# A minibinder on the helices of sigma-70

Our target was RNA polymerase subunit sigma-70 from an unclassified Bacteroidota bacterium, possibly just one domain of it.

Target sequence: MKVEPEHIIDRVKSGDKEAFGTLVKQHQQYAYHLAFRLLCNEEDAKDVVQDSFVKIWKNIGQFNPQAKFTTWMFKIVTNTAIDKLRYNKRFETESLAGIQYNMGHLHDETPETLLHQNETGRLIKGLTGNLPEKQQLVFVLRDLQGLTTEEVSEVLNMPATSVKSNLHFARKVIREKLFQIHSYERSIK

Starting minibinder, 66 residues: QDALEEFEEMIREAGGDEEDLEELLEYLLEYLKEIDESEDEESEEKEEPFFKMLRQFFNFAIALFQ

Modelled complex:
Amino acid sequence: MKVEPEHIIDRVKSGDKEAFGTLVKQHQQYAYHLAFRLLCNEEDAKDVVQDSFVKIWKNIGQFNPQAKFTTWMFKIVTNTAIDKLRYNKRFETESLAGIQYNMGHLHDETPETLLHQNETGRLIKGLTGNLPEKQQLVFVLRDLQGLTTEEVSEVLNMPATSVKSNLHFARKVIREKLFQIHSYERSIK
Amino acid sequence: QDALEEFEEMIREAGGDEEDLEELLEYLLEYLKEIDESEDEESEEKEEPFFKMLRQFFNFAIALFQ
């Protein structure tokens, strides 16, 4: 479903829980993909999706019907995910970071091994995890989620010129990291 | 454009297992090799299709592991 009928949102505004359930079913996959690409963790992404739809239910009366519902939803999901990311960083300990650092140096980085040990989240985290936050957000929304520059600008409250600049730098880093994976493949094959 | 259409066909034909995911990733990495070997103008033409395929790859991967 690309477009929501206006009346389903009106029914949700009126407290119709069955209509809300339909709205959730129609959008939860897109919300999950965004949350997962930002958090790179299935459990955290599921929590963010649940929290986001609770916020949608509580705040749907304030939704501006001249805006796209999906853009408004993505703003809520993105802000909820950012709060989770920043919370996680504040409580990250050196022991977890130390374990990950040591294992990362010993880990086999072939495409088959990345997919076989594959947690898609680890690959996304490896590509985007060291980007400055704005570059990470822009890349995920624009290139992975498929939003337009204008939609990303609205979701992040960021000028379109800044969206384009952050995307440019993020793409450069992403290509460099993927090229390192490819160069490793060429040396084995 | 031809690479994007070919990649989309590979996704449509995929049976939904890890071997399909590995095949898709290999295609992406080989396409990236072509970008690296290309001159500046040709490399720029390949960049947008590459990131569209990367998006489709992650959509497939996330669906597989849900």

The site was mostly helical. The binder's helix 2 lay against the target's Leu178, Phe179 and His182. Helix 3 ran from the target's Arg142, Arg171 and Arg175, across a hydrophobic surface that included Phe139, Leu123 and Leu144, to a patch around Phe36 and Arg37.

Nothing here was measured: the structures were computed, and every binding outcome was inferred from them. Each design added mutations to the best binder so far, which I'll call the reference, and was compared with it.

## Helix 3 and its neighbors

The first design combined E30A and E47D and was predicted to be neutral, so the starting sequence remained the reference. The binder's Glu30 had only grazed target His182, and alanine made no lasting contact. Binder Glu47 had formed salt bridges with target Arg171 and Arg175, while the shorter aspartate kept only Arg175. Some packing by the binder's Phe58 and Ile62 also went, at no evident net cost.

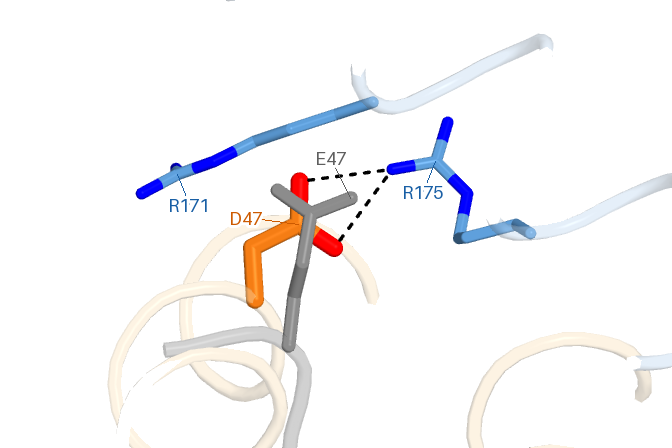
E47D beside target Arg171 and Arg175, with the old side chain in gray, the new one in orange and target residues in blue. Dashes in these pictures mark polar contacts in a single prediction; a bond that most other predictions lack is treated as absent in the text.

Next came L54F with F65Y, a pair predicted to be deleterious. On the binder, Leu54 had touched the target lightly, whereas Phe54 packed against target Leu127, Phe139, Leu144 and Leu178. Binder position 65 stayed marginal, and Ile62 lost the target's Tyr32 and His33. The new packing brought no net benefit, though this design alone could not say which mutation was responsible.

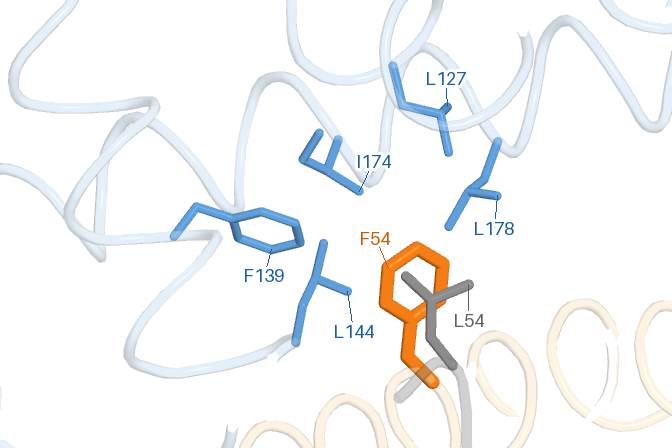
L54F among target Leu127, Phe139, Leu144, Ile174 and Leu178.

E48V together with F65M was predicted to be deleterious. Valine gave up the salt bridges from binder Glu48 to target Arg142 and Arg171, and the neighboring Glu47 also let go of Arg171. The methionine gained packing against target Phe36, Glu42 and Thr120. Lost charge pairing was a plausible cause, but the mutations were not separated.

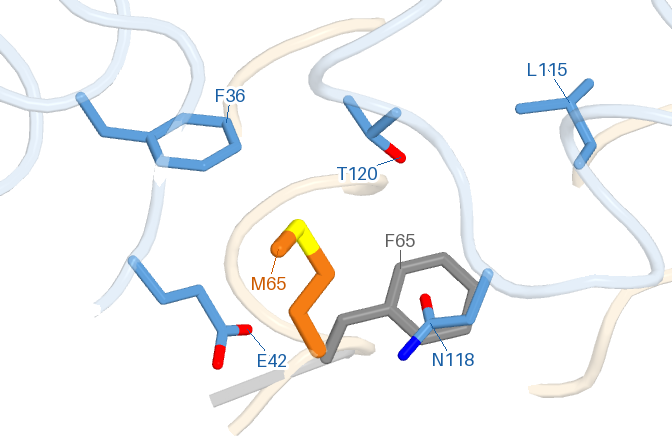
F65M with target Phe36, Glu42, Leu115, Asn118 and Thr120.

## The face of helix 2 and the adjoining core

On its own, E30A was predicted to be neutral. The glancing contact with target His182 disappeared, as did the packing of binder Ile62 against target Tyr32. Apparently neither contributed much, and the reference stayed as it was.

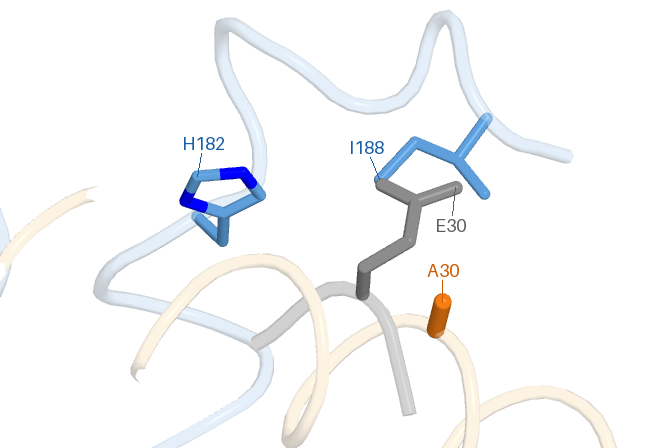
E30A near target His182 and Ile188.

The mutation L25F was predicted to be beneficial, and this design became the reference. The binder's Leu25 had found no consistent partner, but phenylalanine reached target Leu123 and Leu178. The larger ring probably covered hydrophobic surface that leucine had left open. Binder Ile62 again lost target Tyr32, which did not prevent the gain.

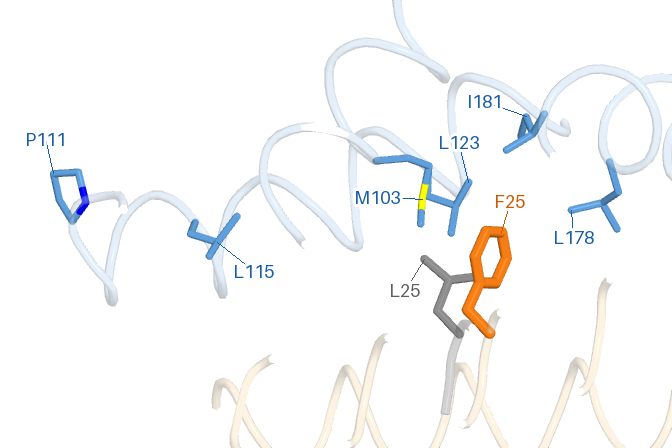
L25F with nearby target residues, including Leu123, Leu178 and Ile181.

With Phe25 in place, D36L and L54Q together were predicted to be strongly deleterious. Previously, binder Asp36 had rested against target Phe179, and binder Leu54 had brushed target Phe139, Ile174 and Leu178. The mutant could not be placed reliably on the target, so there were no new contacts to interpret. A polar amide in hydrophobic surroundings may have been costly, but so may the loss of the aspartate.

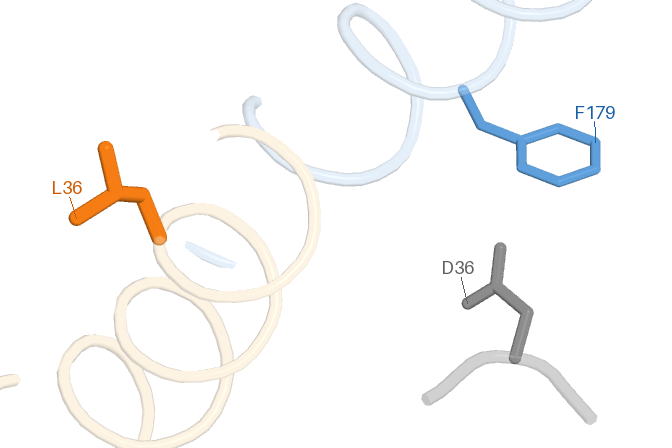
D36L beside target Phe179, with the variant overlaid on the reference's pose.

## Charged edges and the hydrophobic middle

For E48D, the predicted effect was deleterious. Binder Glu48 had paired with target Arg142 and Arg171. Aspartate, shorter by a methylene, paired with Arg175 instead, and binder Glu47 lost its own bridges to target Arg171 and Arg175. New contacts from the binder's Glu18 and Arg55 did not compensate. Since the charge was unchanged, reach seemed to matter for arranging the acids against these arginines.

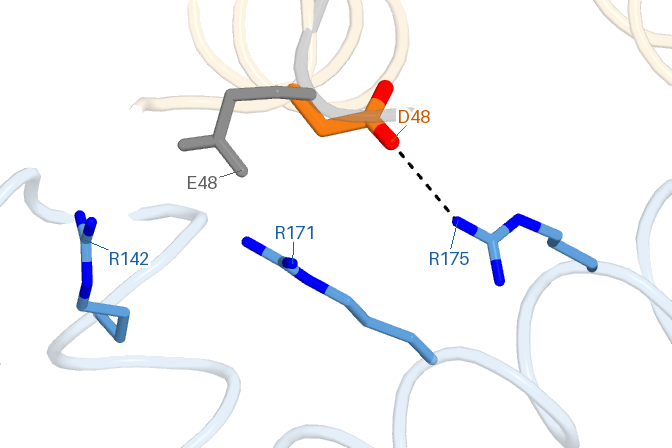
E48D with target Arg142, Arg171 and Arg175.

Back on helix 2, F25N was predicted to be deleterious. The ring's packing against target Leu123 and Leu178 gave way to a faint contact with target Glu185. A small polar side chain was presumably a poor cover for those leucines.

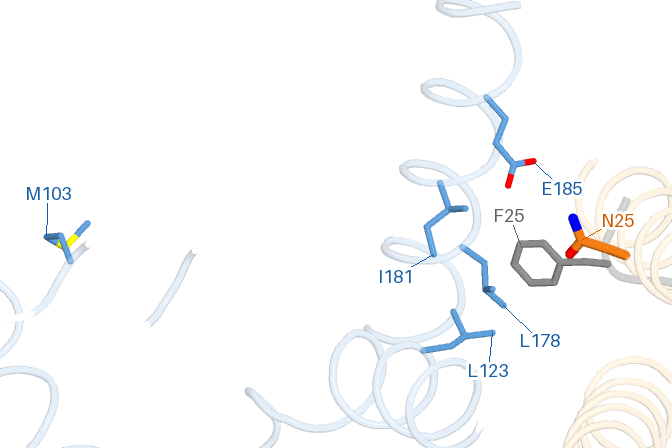
F25N with target Met103, Leu123, Leu178, Ile181 and Glu185.

One residue along, E26H was predicted to be neutral and was not kept. The glutamate had only skimmed target His182 and Arg186, and histidine held no stable contact. Elsewhere, binder Glu22 gained a hydrogen bond to target His116 and binder Phe25 reached target Leu115, while binder Phe65 left target His116 and Gln117. These shifts may have balanced out.

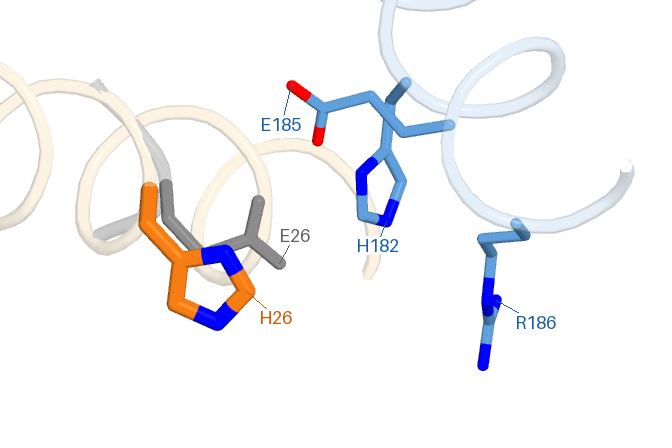
E26H near target His182, Glu185 and Arg186.

The design carrying R55Y was predicted to be deleterious. Binder Arg55 had lain along target Asp143, Leu144 and Gly146. Tyrosine kept those partners and added Gln145, while binder Ile62 lost target Phe36. The local packing did not explain the result. Perhaps a flexible, positive side chain better suited the acidic Asp143, or perhaps the distant loss mattered.

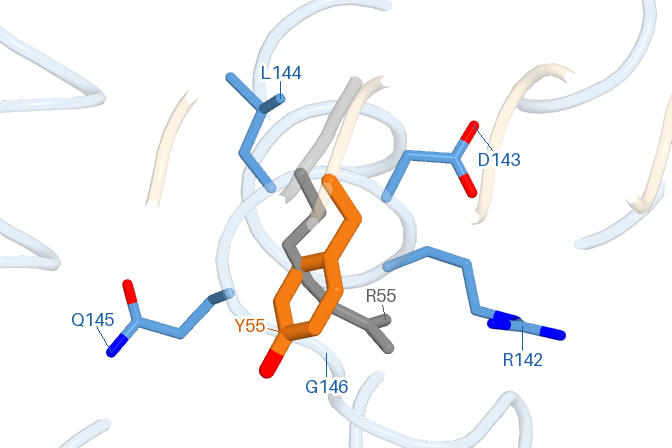
R55Y along the target stretch from Arg142 to Gly146.

With E18D, the prediction was neutral, and the reference stood. Either acid made only a passing contact with target Leu115, and aspartate also brushed His116. Binder Phe25 gained target Leu115, and binder Phe65 traded target His116 and Gln117 for Asn118. Side-chain length seemed unimportant at this peripheral position.

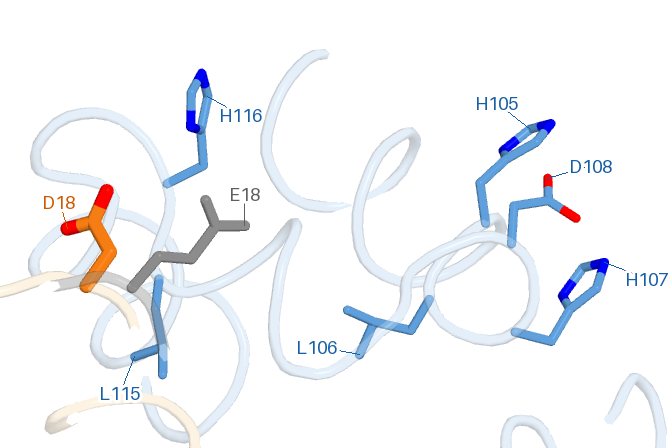
E18D with nearby target residues, including Leu115 and His116.

Then came F25R, which was predicted to be deleterious. Arginine formed a salt bridge with target Glu185 but abandoned Leu123 and Leu178. The binder's Ile62 and Phe65 also lost target Arg37 and His116, respectively. Taken with leucine and asparagine, this suggested that position 25 was valuable when it reached the target's leucines, and that a charge pair was no substitute.

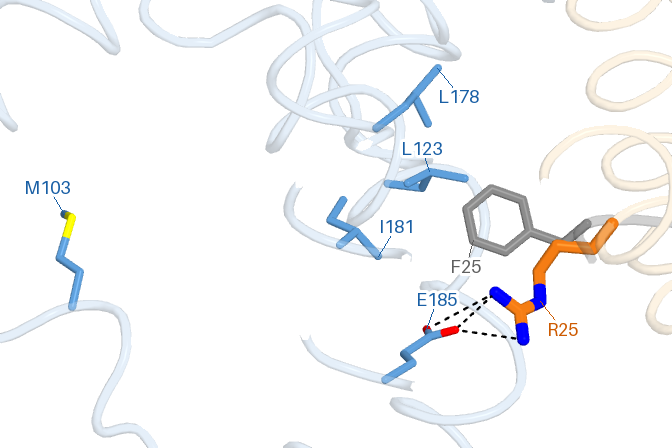
F25R with target Met103, Leu123, Leu178, Ile181 and Glu185.

L54F, this time alone, was predicted to be deleterious. The ring again replaced leucine's light touch with packing against target Leu127, Phe139, Leu144 and Leu178. But binder Phe58, one helical turn away, lost target Leu127 and Leu144. The new ring may have been too bulky for an already fitted interface. That would also suit the earlier design with L54F, although there the lost packing belonged to binder Ile62.

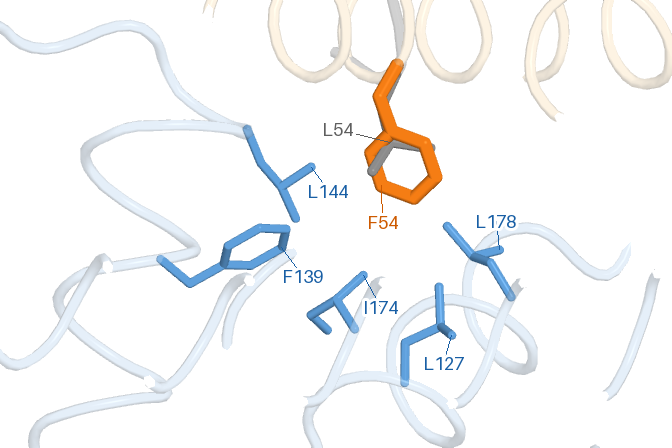
L54F surrounded by target Leu127, Phe139, Leu144, Ile174 and Leu178.

## Along helix 2 and at the tip of helix 3

D36E was predicted to be beneficial, and it joined L25F in the reference. The binder's Asp36 had packed against target Phe179. Glutamate kept that contact and added a salt bridge to target Arg175, against which binder Glu47 now packed as well. The extra methylene probably brought the carboxylate within reach of the arginine.

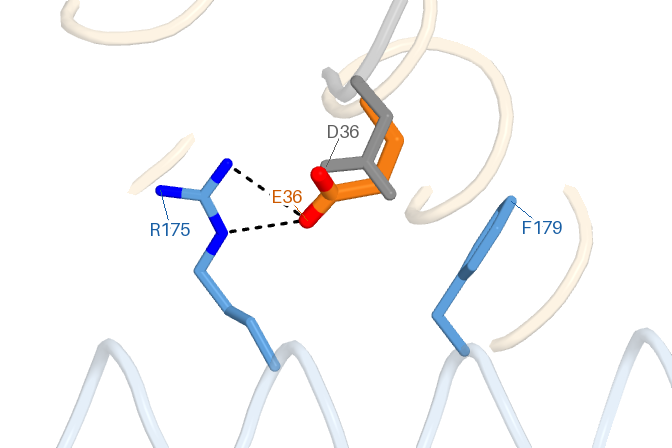
D36E beside target Arg175 and Phe179.

A charge reversal, E26R, was predicted to be neutral. In this reference, binder Glu26 sat close to the similarly charged target Glu185. Arginine turned that into a salt bridge and packed against target Pro111, while binder Phe25 gained target Leu114. The contacts looked favorable and did not explain the lack of gain. Water may have weakened the charge interactions at this edge.

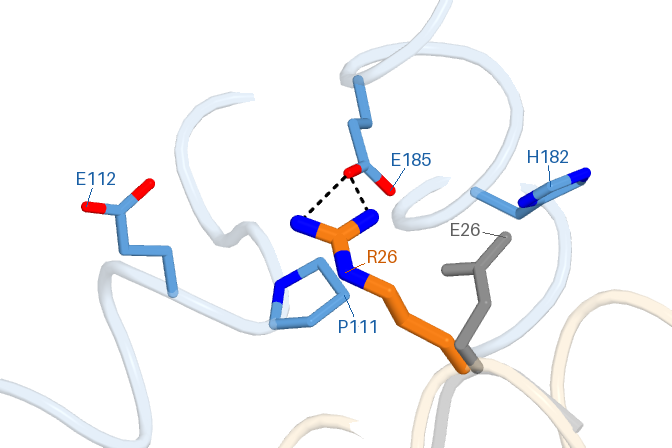
E26R with target Pro111, Glu112, His182 and Glu185.

Pairing E26N with I62L was predicted to be neutral, and neither was carried forward. Asparagine removed the negative charge near target Glu185 without finding a partner. At binder position 62, leucine kept target Phe36 and exchanged Arg37 for Thr120, which binder Ala61 in turn lost. Packing appeared to have been merely redistributed.

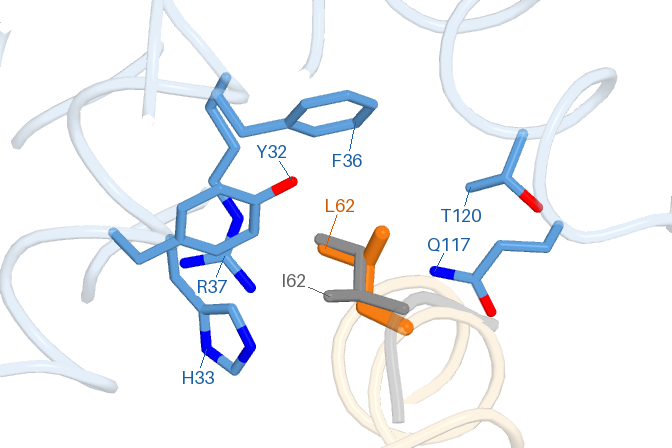
I62L with target Tyr32, His33, Phe36, Arg37, Gln117 and Thr120.

The predicted effect of E18Q was neutral, leaving the reference unchanged. Binder Glu18 by now packed against target Leu115. Glutamine kept that contact, hydrogen-bonded to the leucine's backbone and reached target His116. As with aspartate, the position seemed tolerant, perhaps because a hydrogen bond at the rim largely replaces one to water.

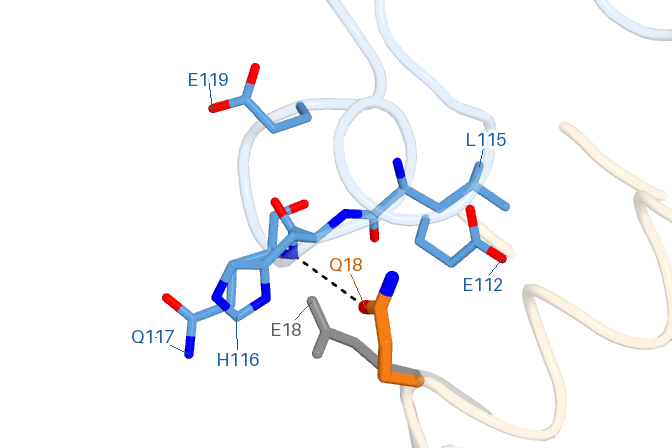
E18Q near target Glu112, Leu115, His116, Gln117 and Glu119.

K33E and I62M together were predicted to be beneficial, and both entered the reference. Binder Lys33 had leaned on target His182, with its positive charge close to target Arg186. Glutamate made a salt bridge with that arginine, hydrogen-bonded to His182 and packed against both His182 and Phe179. Binder Met62 kept isoleucine's contacts with target Phe36 and Arg37 and added His33. One possible cost was that binder Arg55 now lay near target Arg142. Turning repulsion into attraction was an appealing explanation, but neither mutation was tried alone, so the credit belonged to the pair.

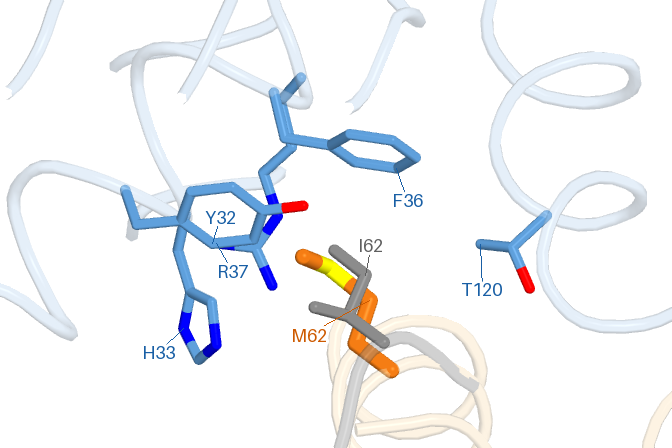
I62M with target Tyr32, His33, Phe36, Arg37 and Thr120.

## The interface as a whole

That design, carrying L25F, K33E, D36E and I62M, was the best overall. Relative to the start, its mutations were together predicted to be strongly beneficial, and its interface was modelled with confidence.

Final sequence: QDALEEFEEMIREAGGDEEDLEELFEYLLEYLEEIEESEDEESEEKEEPFFKMLRQFFNFAMALFQ

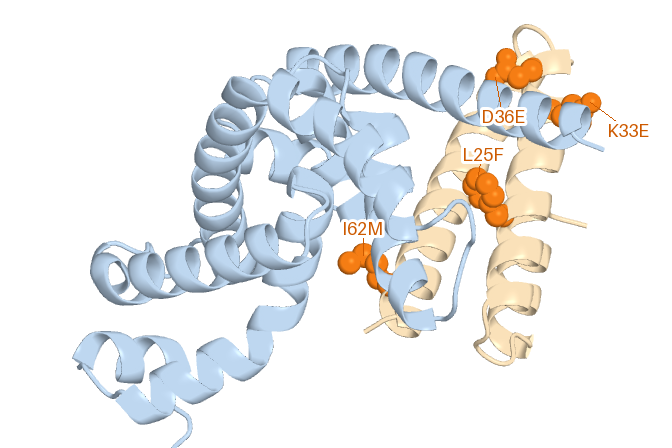
The whole final complex, with the target in pale blue, the binder in pale orange and the side chains that differ from the start as orange spheres.

So what did this target want from a binder? In the middle, the predictions favored hydrophobic side chains of fitting size: phenylalanine at binder position 25, reaching target Leu123 and Leu178, and leucine at 54. The binder's Phe51 and Phe58 packed broadly in the models, though neither was mutated. At binder position 62, isoleucine, leucine and methionine all reached target Phe36.

Around that core, the predictions favored glutamates facing arginines: binder position 36 toward target Arg175, position 48 toward Arg142 and Arg171 and, on the evidence of a paired change, position 33 toward Arg186. Binder Glu47 joined this network, though aspartate seemed tolerable there. Arginine was preferred to tyrosine at binder position 55, while positions 18, 26 and 30 were indifferent to the changes tried.

The predictions disfavored a polar or charged residue at binder position 25, an aromatic ring at 54 and a shortened acid at 48. Above all, they disfavored combining leucine at 36 with glutamine at 54.